# Nanobody substitutions against a Xanthocytophaga helix-turn-helix transcriptional regulator

Target, a Xanthocytophaga helix-turn-helix transcriptional regulator (possibly a single domain of it): MNLQEIGQRIHHVRTEITGLSQREFVRRMGINQSNISTLEKGQSLPSCFFLFSMHITYDVNLNWIMTGAGEVSCKTNSNSK

Starting nanobody (VHH): QVQLVESGGGLVQPGGSLRLSCAASGFTFSDYVMSWVRQAPGEGFEWVSSIFVNGYVLDGDSAKGRFTTSRDDAKNTLYLQMSNLQPEDTGVYYCATGAGPYDFSGFDSWGQGTQVTVSS

Backbone model:
Amino acid sequence: MNLQEIGQRIHHVRTEITGLSQREFVRRMGINQSNISTLEKGQSLPSCFFLFSMHITYDVNLNWIMTGAGEVSCKTNSNSK
Amino acid sequence: QVQLVESGGGLVQPGGSLRLSCAASGFTFSDYVMSWVRQAPGEGFEWVSSIFVNGYVLDGDSAKGRFTTSRDDAKNTLYLQMSNLQPEDTGVYYCATGAGPYDFSGFDSWGQGTQVTVSS
């Protein structure tokens, strides 16, 4: 497990998929306090709730976040859900 | 600024039903997780449910099987349909935004609350 690569993929979702600032990104996920900067730098692991909320809010493939495998978005395989 | 206004509370008999509403304004309602929280007299706050932007709902233990949370983004309104109410459901019900069910950093904004009383 490569924390730096996980952080880079979280950063990719925020900047390339959503275009949001760090604060707004986590706020829409129902998170008021977060170490988003340390997560994006690979200095910490995301919590289970952070991963779950990111999946629900932004339709992100958690397999891709954790491993790089597959597509970044679940929508390409399930646009009807 | 952000306003959350709960309504629909009242006095019901055990086994009864109520539908609570929360009218939201001053922010883009459809972009935020919304939550129901309750407080019984003399007790702390208890998380009831949260609903995500895509409509996915997380229920707390008190809501499972009895309460249904929904949102109408066109009307900026959050709903809580409560059924089979029992005396332990008595309390003030608030709608809130800012924090989700597993992030205890607190909510940014709260309504004034609506009283639900289930008489024994």

The site on the target has two helical parts, Arg27 to Met29 and a largely hydrophobic face made of Phe49, Phe52, Ser53, Ile56 and Thr57. It also includes a loop running from Gly30 to Gln33. Numbering is sequential along each chain and follows no antibody scheme.

All structures and outcomes here are computed, and none is confirmed by experiment. Each design is made from and compared with the template, the best design so far, which is initially the starting nanobody.

## Design 1: Y32F, V33A

In the binder's CDR1, Tyr32 hydrogen-bonds to target Glu24 and rests against Arg27, while Val33 sits on target Gly30. The predicted change in binding for Y32F with V33A is an increase, and this design becomes the template.

Phe32 stays on target Arg27 without the hydrogen bond, and Ala33 only grazes target Arg28 and Gly30. The backbone hydrogen bond to Gly30 passes from binder Gly100 to Ala99, and binder Asp108 loses its salt bridge to Arg27. The smaller side chains may let CDR3 settle differently, though neither can be credited alone.

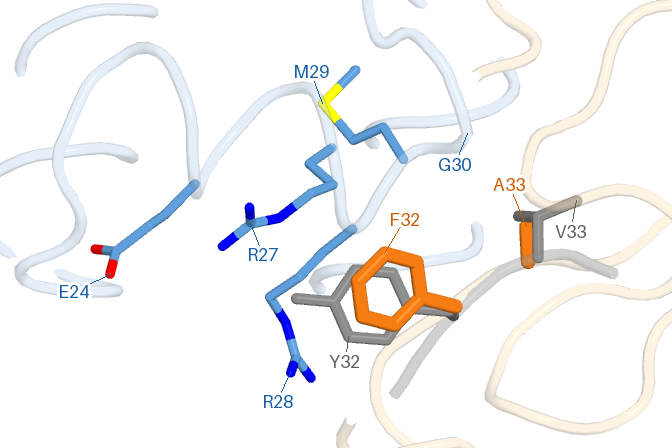
Y32F and V33A near target Glu24, Arg27, Arg28 and Gly30, with old side chains in gray, new ones in orange and target residues in blue. Dashes in these pictures mark polar contacts in a single prediction; some don't hold up in repeat predictions, and the text doesn't count them.

## Design 2: G98M

Binder Gly98, in CDR3, lightly touches target Gly30 and Asn32. Should G98M be made, recognition of the target is expected to deteriorate sharply.

The variant has no reliable placement on the target. The tight approach to the target loop, or the shape of CDR3 itself, may depend on glycine. The template is unchanged.

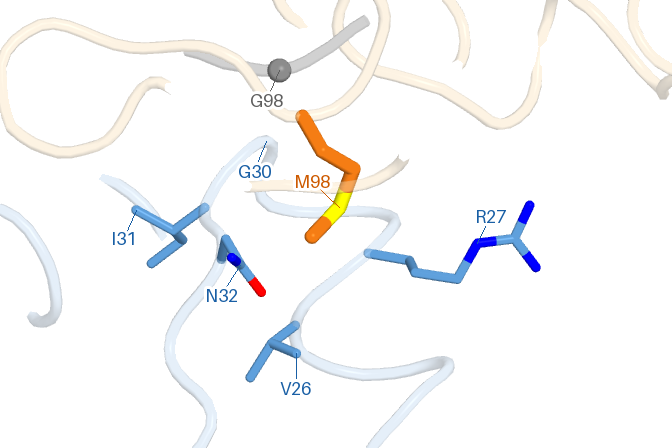
G98M with target Arg27, Gly30, Ile31 and Asn32.

## Design 3: N54S, S105T, F107L

Binder Asn54, in CDR2, hydrogen-bonds to the backbone of target Ile56. In CDR3, Ser105 and Phe107 brush target Gln33 and Asn32, respectively. It seems from the prediction that this variant binds about as strongly as the template, which stays in place.

Ser54 loses the hydrogen bond, Thr105 and Leu107 remain marginal, and binder Ala99 gains contact with target Phe49. Either these changes matter little or their effects cancel.

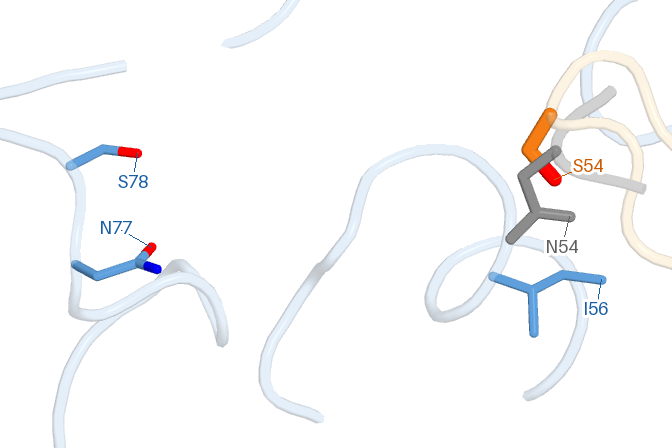
N54S with target Ile56, Asn77 and Ser78.

## Design 4: Y56N

Binder Tyr56, in CDR2, lies against target Phe52 and Ile56. Applied to this binder, Y56N is predicted to be detrimental to binding.

Asn56 hardly reaches target Ile56, and binder Leu58 also comes away from target Phe52. A short polar amide probably cannot cover this hydrophobic patch as an aromatic ring does. Tyr56 stays.

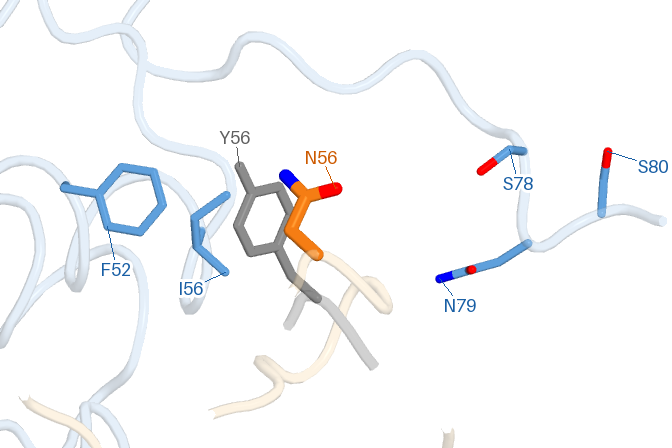
Y56N with target Phe52 and Ile56.

## Design 5: D31V

Binder Asp31, in CDR1, forms a salt bridge with target Arg28. The computed effect of D31V on binding is a decrease.

Val31 makes only glancing contact with that arginine. A new contact between binder Ala99 and target Phe49 apparently does not make up for the lost charge pair, and the template keeps Asp31.

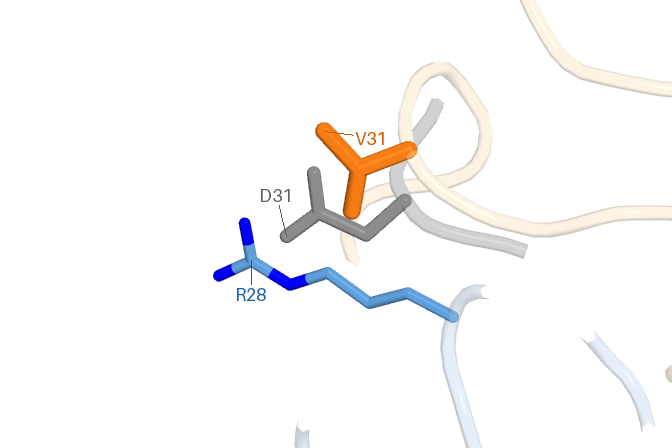
D31V with target Arg28.

## Design 6: F52W, Y102D, G106R

Binder Phe52, in CDR2, packs against target Phe49, Phe52, Ser53 and Ile56. In CDR3, Tyr102 has no persistent target contact in this template, and Gly106 hydrogen-bonds through its backbone to target Asn32. Should all three substitutions be made, recognition is expected to improve, so this design becomes the template.

Trp52 keeps the old packing, extends it to target Met29, and hydrogen-bonds to Ser53 and the Met29 backbone. The indole offers a larger surface and an NH donor, both missing from phenylalanine. Arg106 retains the backbone bonds and adds packing on target Ile31 and Phe49, while Asp102 has no lasting contact. Trp52 and Arg106 are the likely contributors, but this design does not separate them.

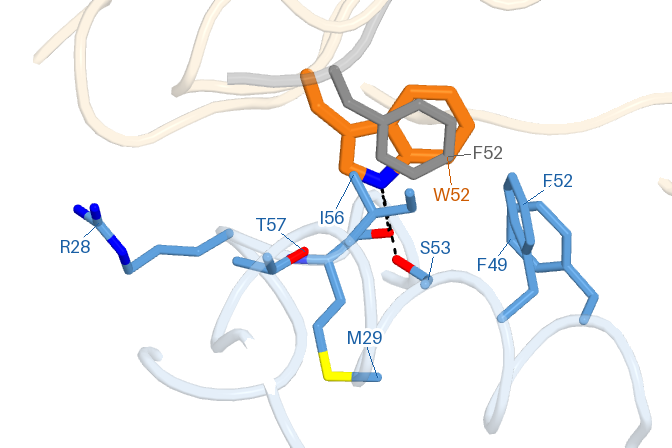
F52W with target Met29, Phe49, Phe52, Ser53 and Ile56.

## Design 7: D31Y, F32L

Binder Asp31 pairs with target Arg28, and binder Phe32 rests on target Arg27. The D31Y, F32L variant seems, as modelled, to bind less strongly than the template.

Tyr31 packs against Arg28 and Leu32 against both arginines, but the salt bridge is gone. Binder Trp52 also loses target Met29, and binder Val53 loses Arg28. As with D31V, the missing charge is a plausible cause, although Leu32 may contribute. Neither substitution is kept.

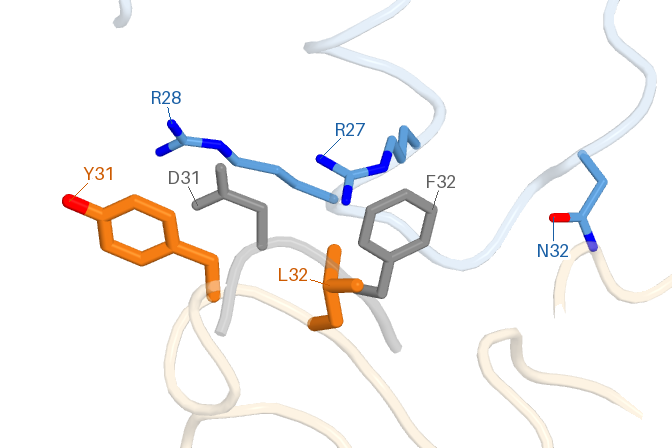
D31Y and F32L with target Arg27, Arg28 and Asn32.

## Design 8: D31G, Y56F, G98L

Binder Asp31 pairs with target Arg28, Tyr56 covers target Phe52 and Ile56, and Gly98 skims target Gly30 and Asn32. Together, these substitutions are predicted to be highly detrimental to binding.

No dependable bound structure emerges, and the template stands. Losing the salt bridge and replacing Gly98 both resemble earlier setbacks, so little can be said about Y56F.

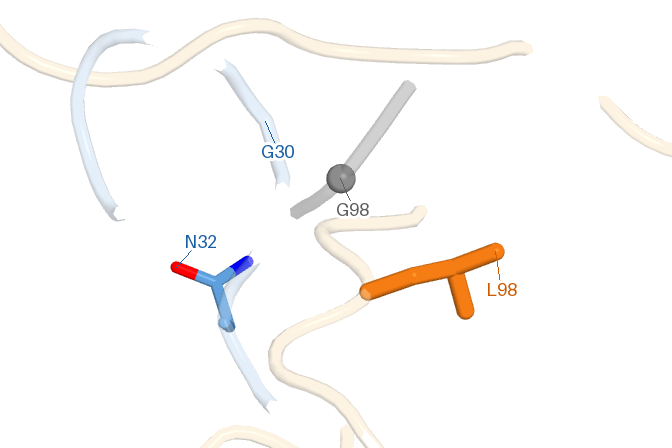
G98L near target Gly30 and Asn32, with the variant laid onto the template's pose.

## Design 9: F32Y, R106G

Binder Phe32 lies on target Arg27. Binder Arg106 packs against target Ile31 and Phe49 and makes backbone hydrogen bonds to Asn32. The predicted change in binding for these two reversions is a decrease.

Tyr32 adds a hydrogen bond to Arg27, but Gly106 keeps only a faint contact with Asn32. Binder Thr97 loses its backbone bond to Asn32, Trp52 its packing on target Met29, and Val53 its contact with target Arg28. The loosened hold on the target loop probably outweighs the new bond. The template remains.

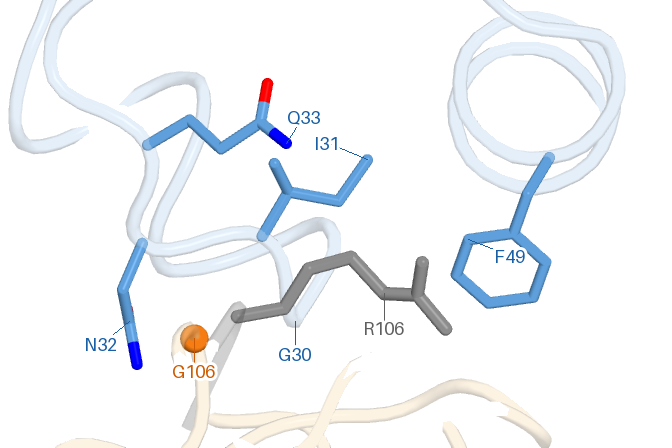
R106G with target Ile31, Asn32 and Phe49.

## Design 10: F32W, N54R, G98R

Binder Phe32 contacts target Arg27, Asn54 bonds to the backbone of target Ile56, and Gly98 grazes target Gly30 and Asn32. Should these substitutions be made, recognition is expected to deteriorate greatly.

Trp32 stays on Arg27, Arg54 loses the backbone bond, and Arg98 bonds to the target Ile31 backbone and packs on Asn32. Elsewhere, binder Trp52 loses its packing on target Met29 and its bond to Ser53, and binder Thr97 loses its bond to Asn32. Arg98 may gain its contacts by displacing better ones, though it is not tested alone. Nothing is carried forward.

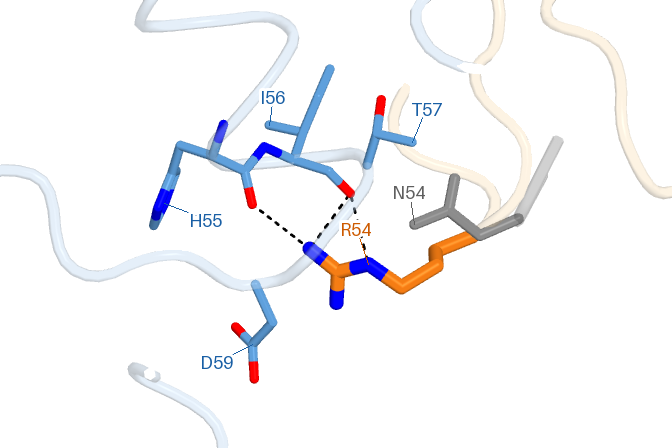
N54R with target Ile56, Thr57 and Asp59.

## Design 11: G98M, D108I

In CDR3, binder Gly98 brushes target Gly30 and Asn32, and Asp108 packs against Asn32. It seems from the prediction that this variant binds far less strongly than the template.

Its position on the target is uncertain. G98M alone has the same effect in design 2, so it could account for the result without D108I. Both are discarded.

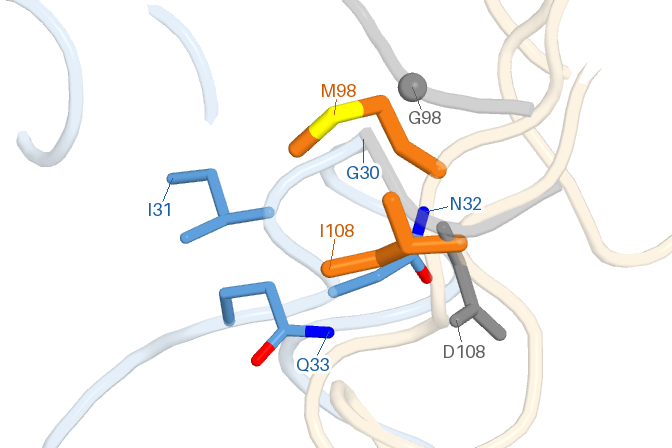
G98M and D108I near target Gly30 to Gln33, with the variant laid onto the template's pose.

## Design 12: G100W, S105A

In CDR3, binder Gly100 just reaches target Phe49, and Ser105 just reaches target Gln33. Applied to this binder, G100W with S105A is predicted to be strongly detrimental.

Trp100 packs on Phe49, while Ala105 has no steady contact. Binder Arg106 shifts toward Gln33, giving up Phe49 and a backbone bond to target Asn32. Binder Ala99 gains packing on target Gly30, but Val53 leaves target Arg28. The bulky indole may compete with Arg106 for Phe49 and rearrange CDR3. The template is retained.

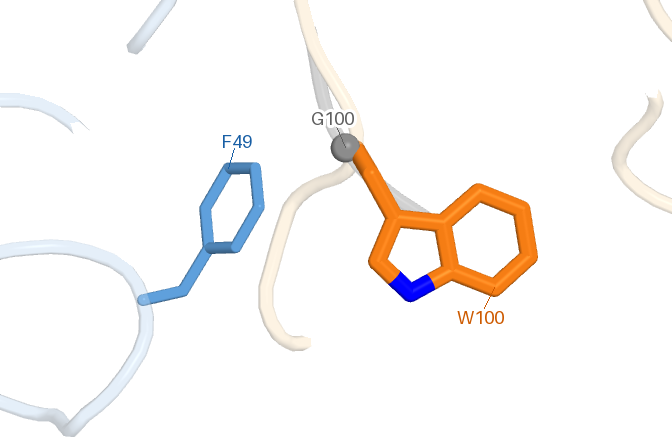
G100W with target Phe49.

## Design 13: R106G

Binder Arg106 lies across target Ile31 and Phe49, with its backbone bonded to Asn32. The computed effect of R106G alone is a decrease in binding.

Gly106 hardly contacts Asn32, and binder Thr97 again loses its bond to that residue. This isolates a contribution from Arg106, which is kept. Its long side chain probably covers hydrophobic surface while steadying CDR3 against the target loop.

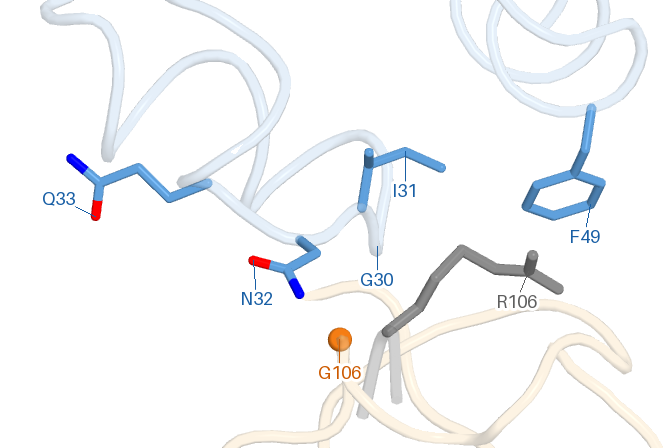
R106G with target Gly30 to Gln33 and Phe49.

## Design 14: F107Y

Binder Phe107, in CDR3, makes slight contact with target Asn32. Should F107Y be made, recognition is expected to improve, and this design becomes the template.

Tyr107 touches Asn32 just as lightly, so the contacts do not explain the gain.

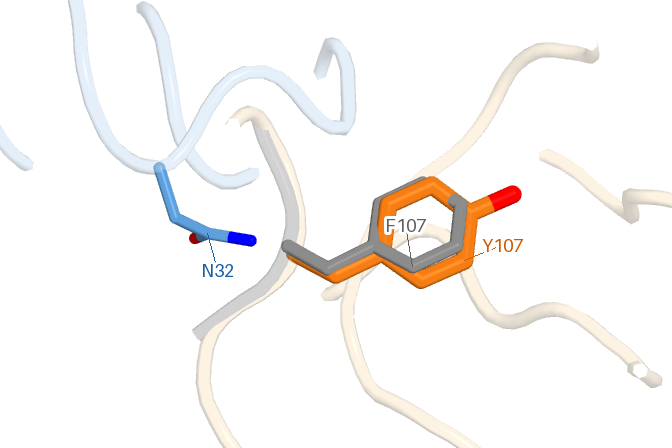
F107Y with target Asn32.

## Design 15: Y56F, A99P

Binder Tyr56 covers target Phe52 and Ile56, and binder Ala99 shares a backbone hydrogen bond with target Gly30. As modelled, this variant seems to bind far less strongly than the template.

No convincing complex is predicted. Proline lacks a backbone NH and restricts loop shape, so it could disrupt the pairing with Gly30. Y56F is again not tested alone, and neither substitution is kept.

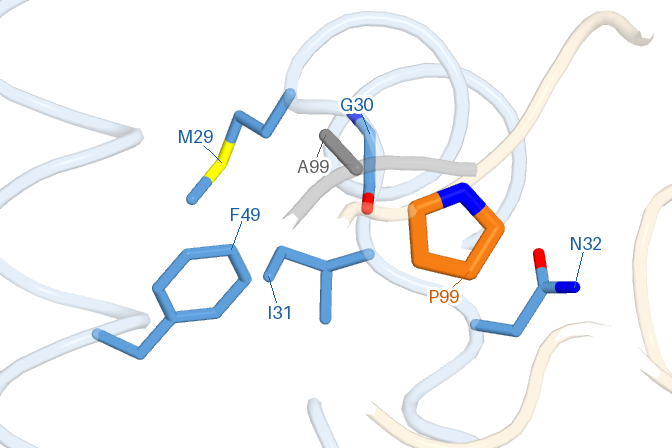
A99P with target Met29 to Asn32 and Phe49.

## Design 16: G98S, D108F

Binder Gly98 skims target Gly30 and Asn32, and binder Asp108 rests on Asn32. This pair of substitutions is predicted to be very detrimental to binding.

The variant cannot be placed with confidence, and the template stands. Even a small serine may disturb a loop shape that needs glycine, although the large Phe108 could also be responsible.

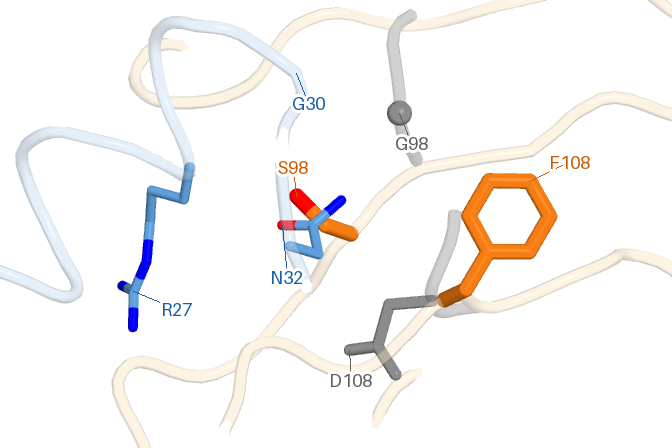
G98S and D108F near target Arg27, Gly30 and Asn32, with the variant laid onto the template's pose.

## Design 17: A33P, W52L

Binder Ala33 lightly touches target Arg27 to Gly30. Binder Trp52 spans target Met29, Phe49, Phe52, Ser53 and Ile56 and hydrogen-bonds to Met29 and Ser53. The predicted change in binding for A33P with W52L is a large decrease.

Pro33 presses on target Arg28 to Gly30, but Leu52 retains only target Ile56. Binder Leu58 gains target Phe49, while Val53 loses target Arg28 and Arg106 loses target Ile31 and a backbone bond to Asn32. Leucine is probably too small to replace the indole and cannot supply its hydrogen bonding, though proline may also distort CDR1. Both are rejected.

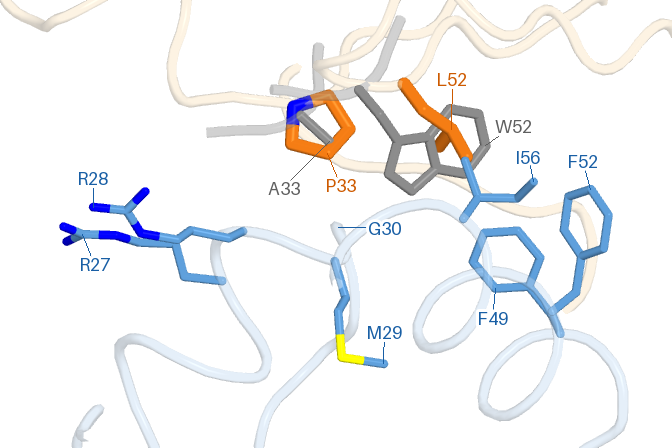
A33P and W52L with target Arg27 to Gly30, Phe49, Phe52 and Ile56.

## Design 18: D31R

Binder Asp31 holds its salt bridge to target Arg28. Should D31R be made, recognition is expected to deteriorate sharply.

Arg31 puts a positive charge beside target Arg27 and Arg28, and binder Val53 loses contact with Arg28. Replacing attraction with repulsion likely explains why the drop is larger than for neutral valine in design 5. Asp31 stays.

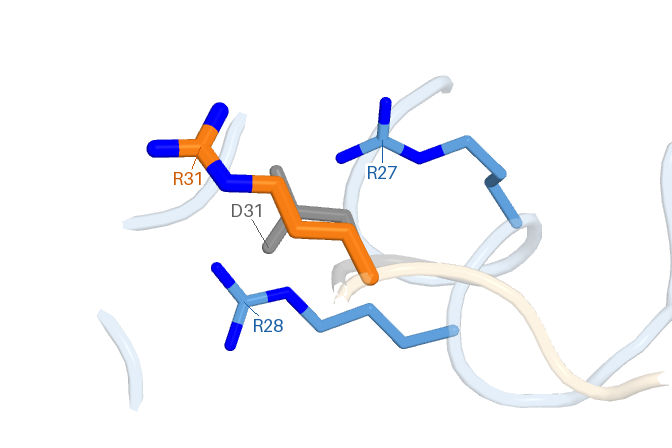
D31R with target Arg27 and Arg28.

## The best design and what the target favors

Design 14 is the best overall and is predicted to bind far better than the starting nanobody, with a confidently modelled interface. It carries Y32F, V33A, F52W, Y102D, G106R and F107Y.

Final sequence: QVQLVESGGGLVQPGGSLRLSCAASGFTFSDFAMSWVRQAPGEGFEWVSSIWVNGYVLDGDSAKGRFTTSRDDAKNTLYLQMSNLQPEDTGVYYCATGAGPDDFSRYDSWGQGTQVTVSS

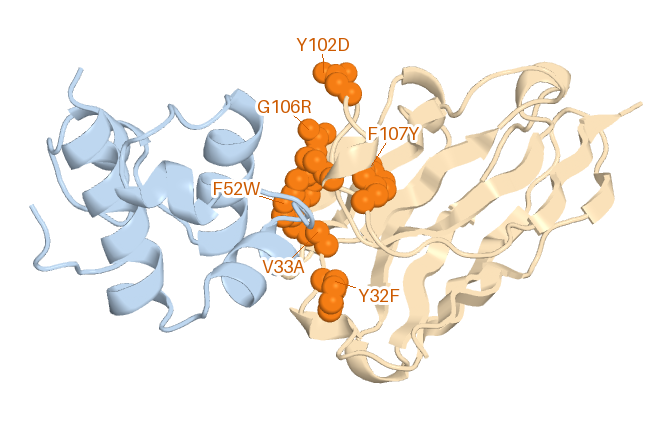
The final complex, with the target in pale blue, the binder in pale orange and side chains that differ from the start as orange spheres.

On the target's hydrophobic face, the predictions favor aromatic side chains: binder Trp52 for broad packing and hydrogen bonding, with Tyr56 alongside. At the target's arginine pair, they favor a negative charge at binder position 31, with Phe32 resting on target Arg27.

Along the target loop, they favor close backbone pairing through binder Thr97, Ala99 and Arg106, with glycine at position 98 and the long Arg106 side chain reaching target Ile31 and Phe49. Tyrosine is preferred to phenylalanine at binder position 107, for no visible reason.

In the binder, the predictions argue against removing or reversing the charge at 31, placing a small polar residue at 56, replacing Gly98, or reverting Arg106 to glycine. Leucine at 52, proline at 33 or 99, and tryptophan at 100 also look unfavorable, though each appears only alongside another substitution.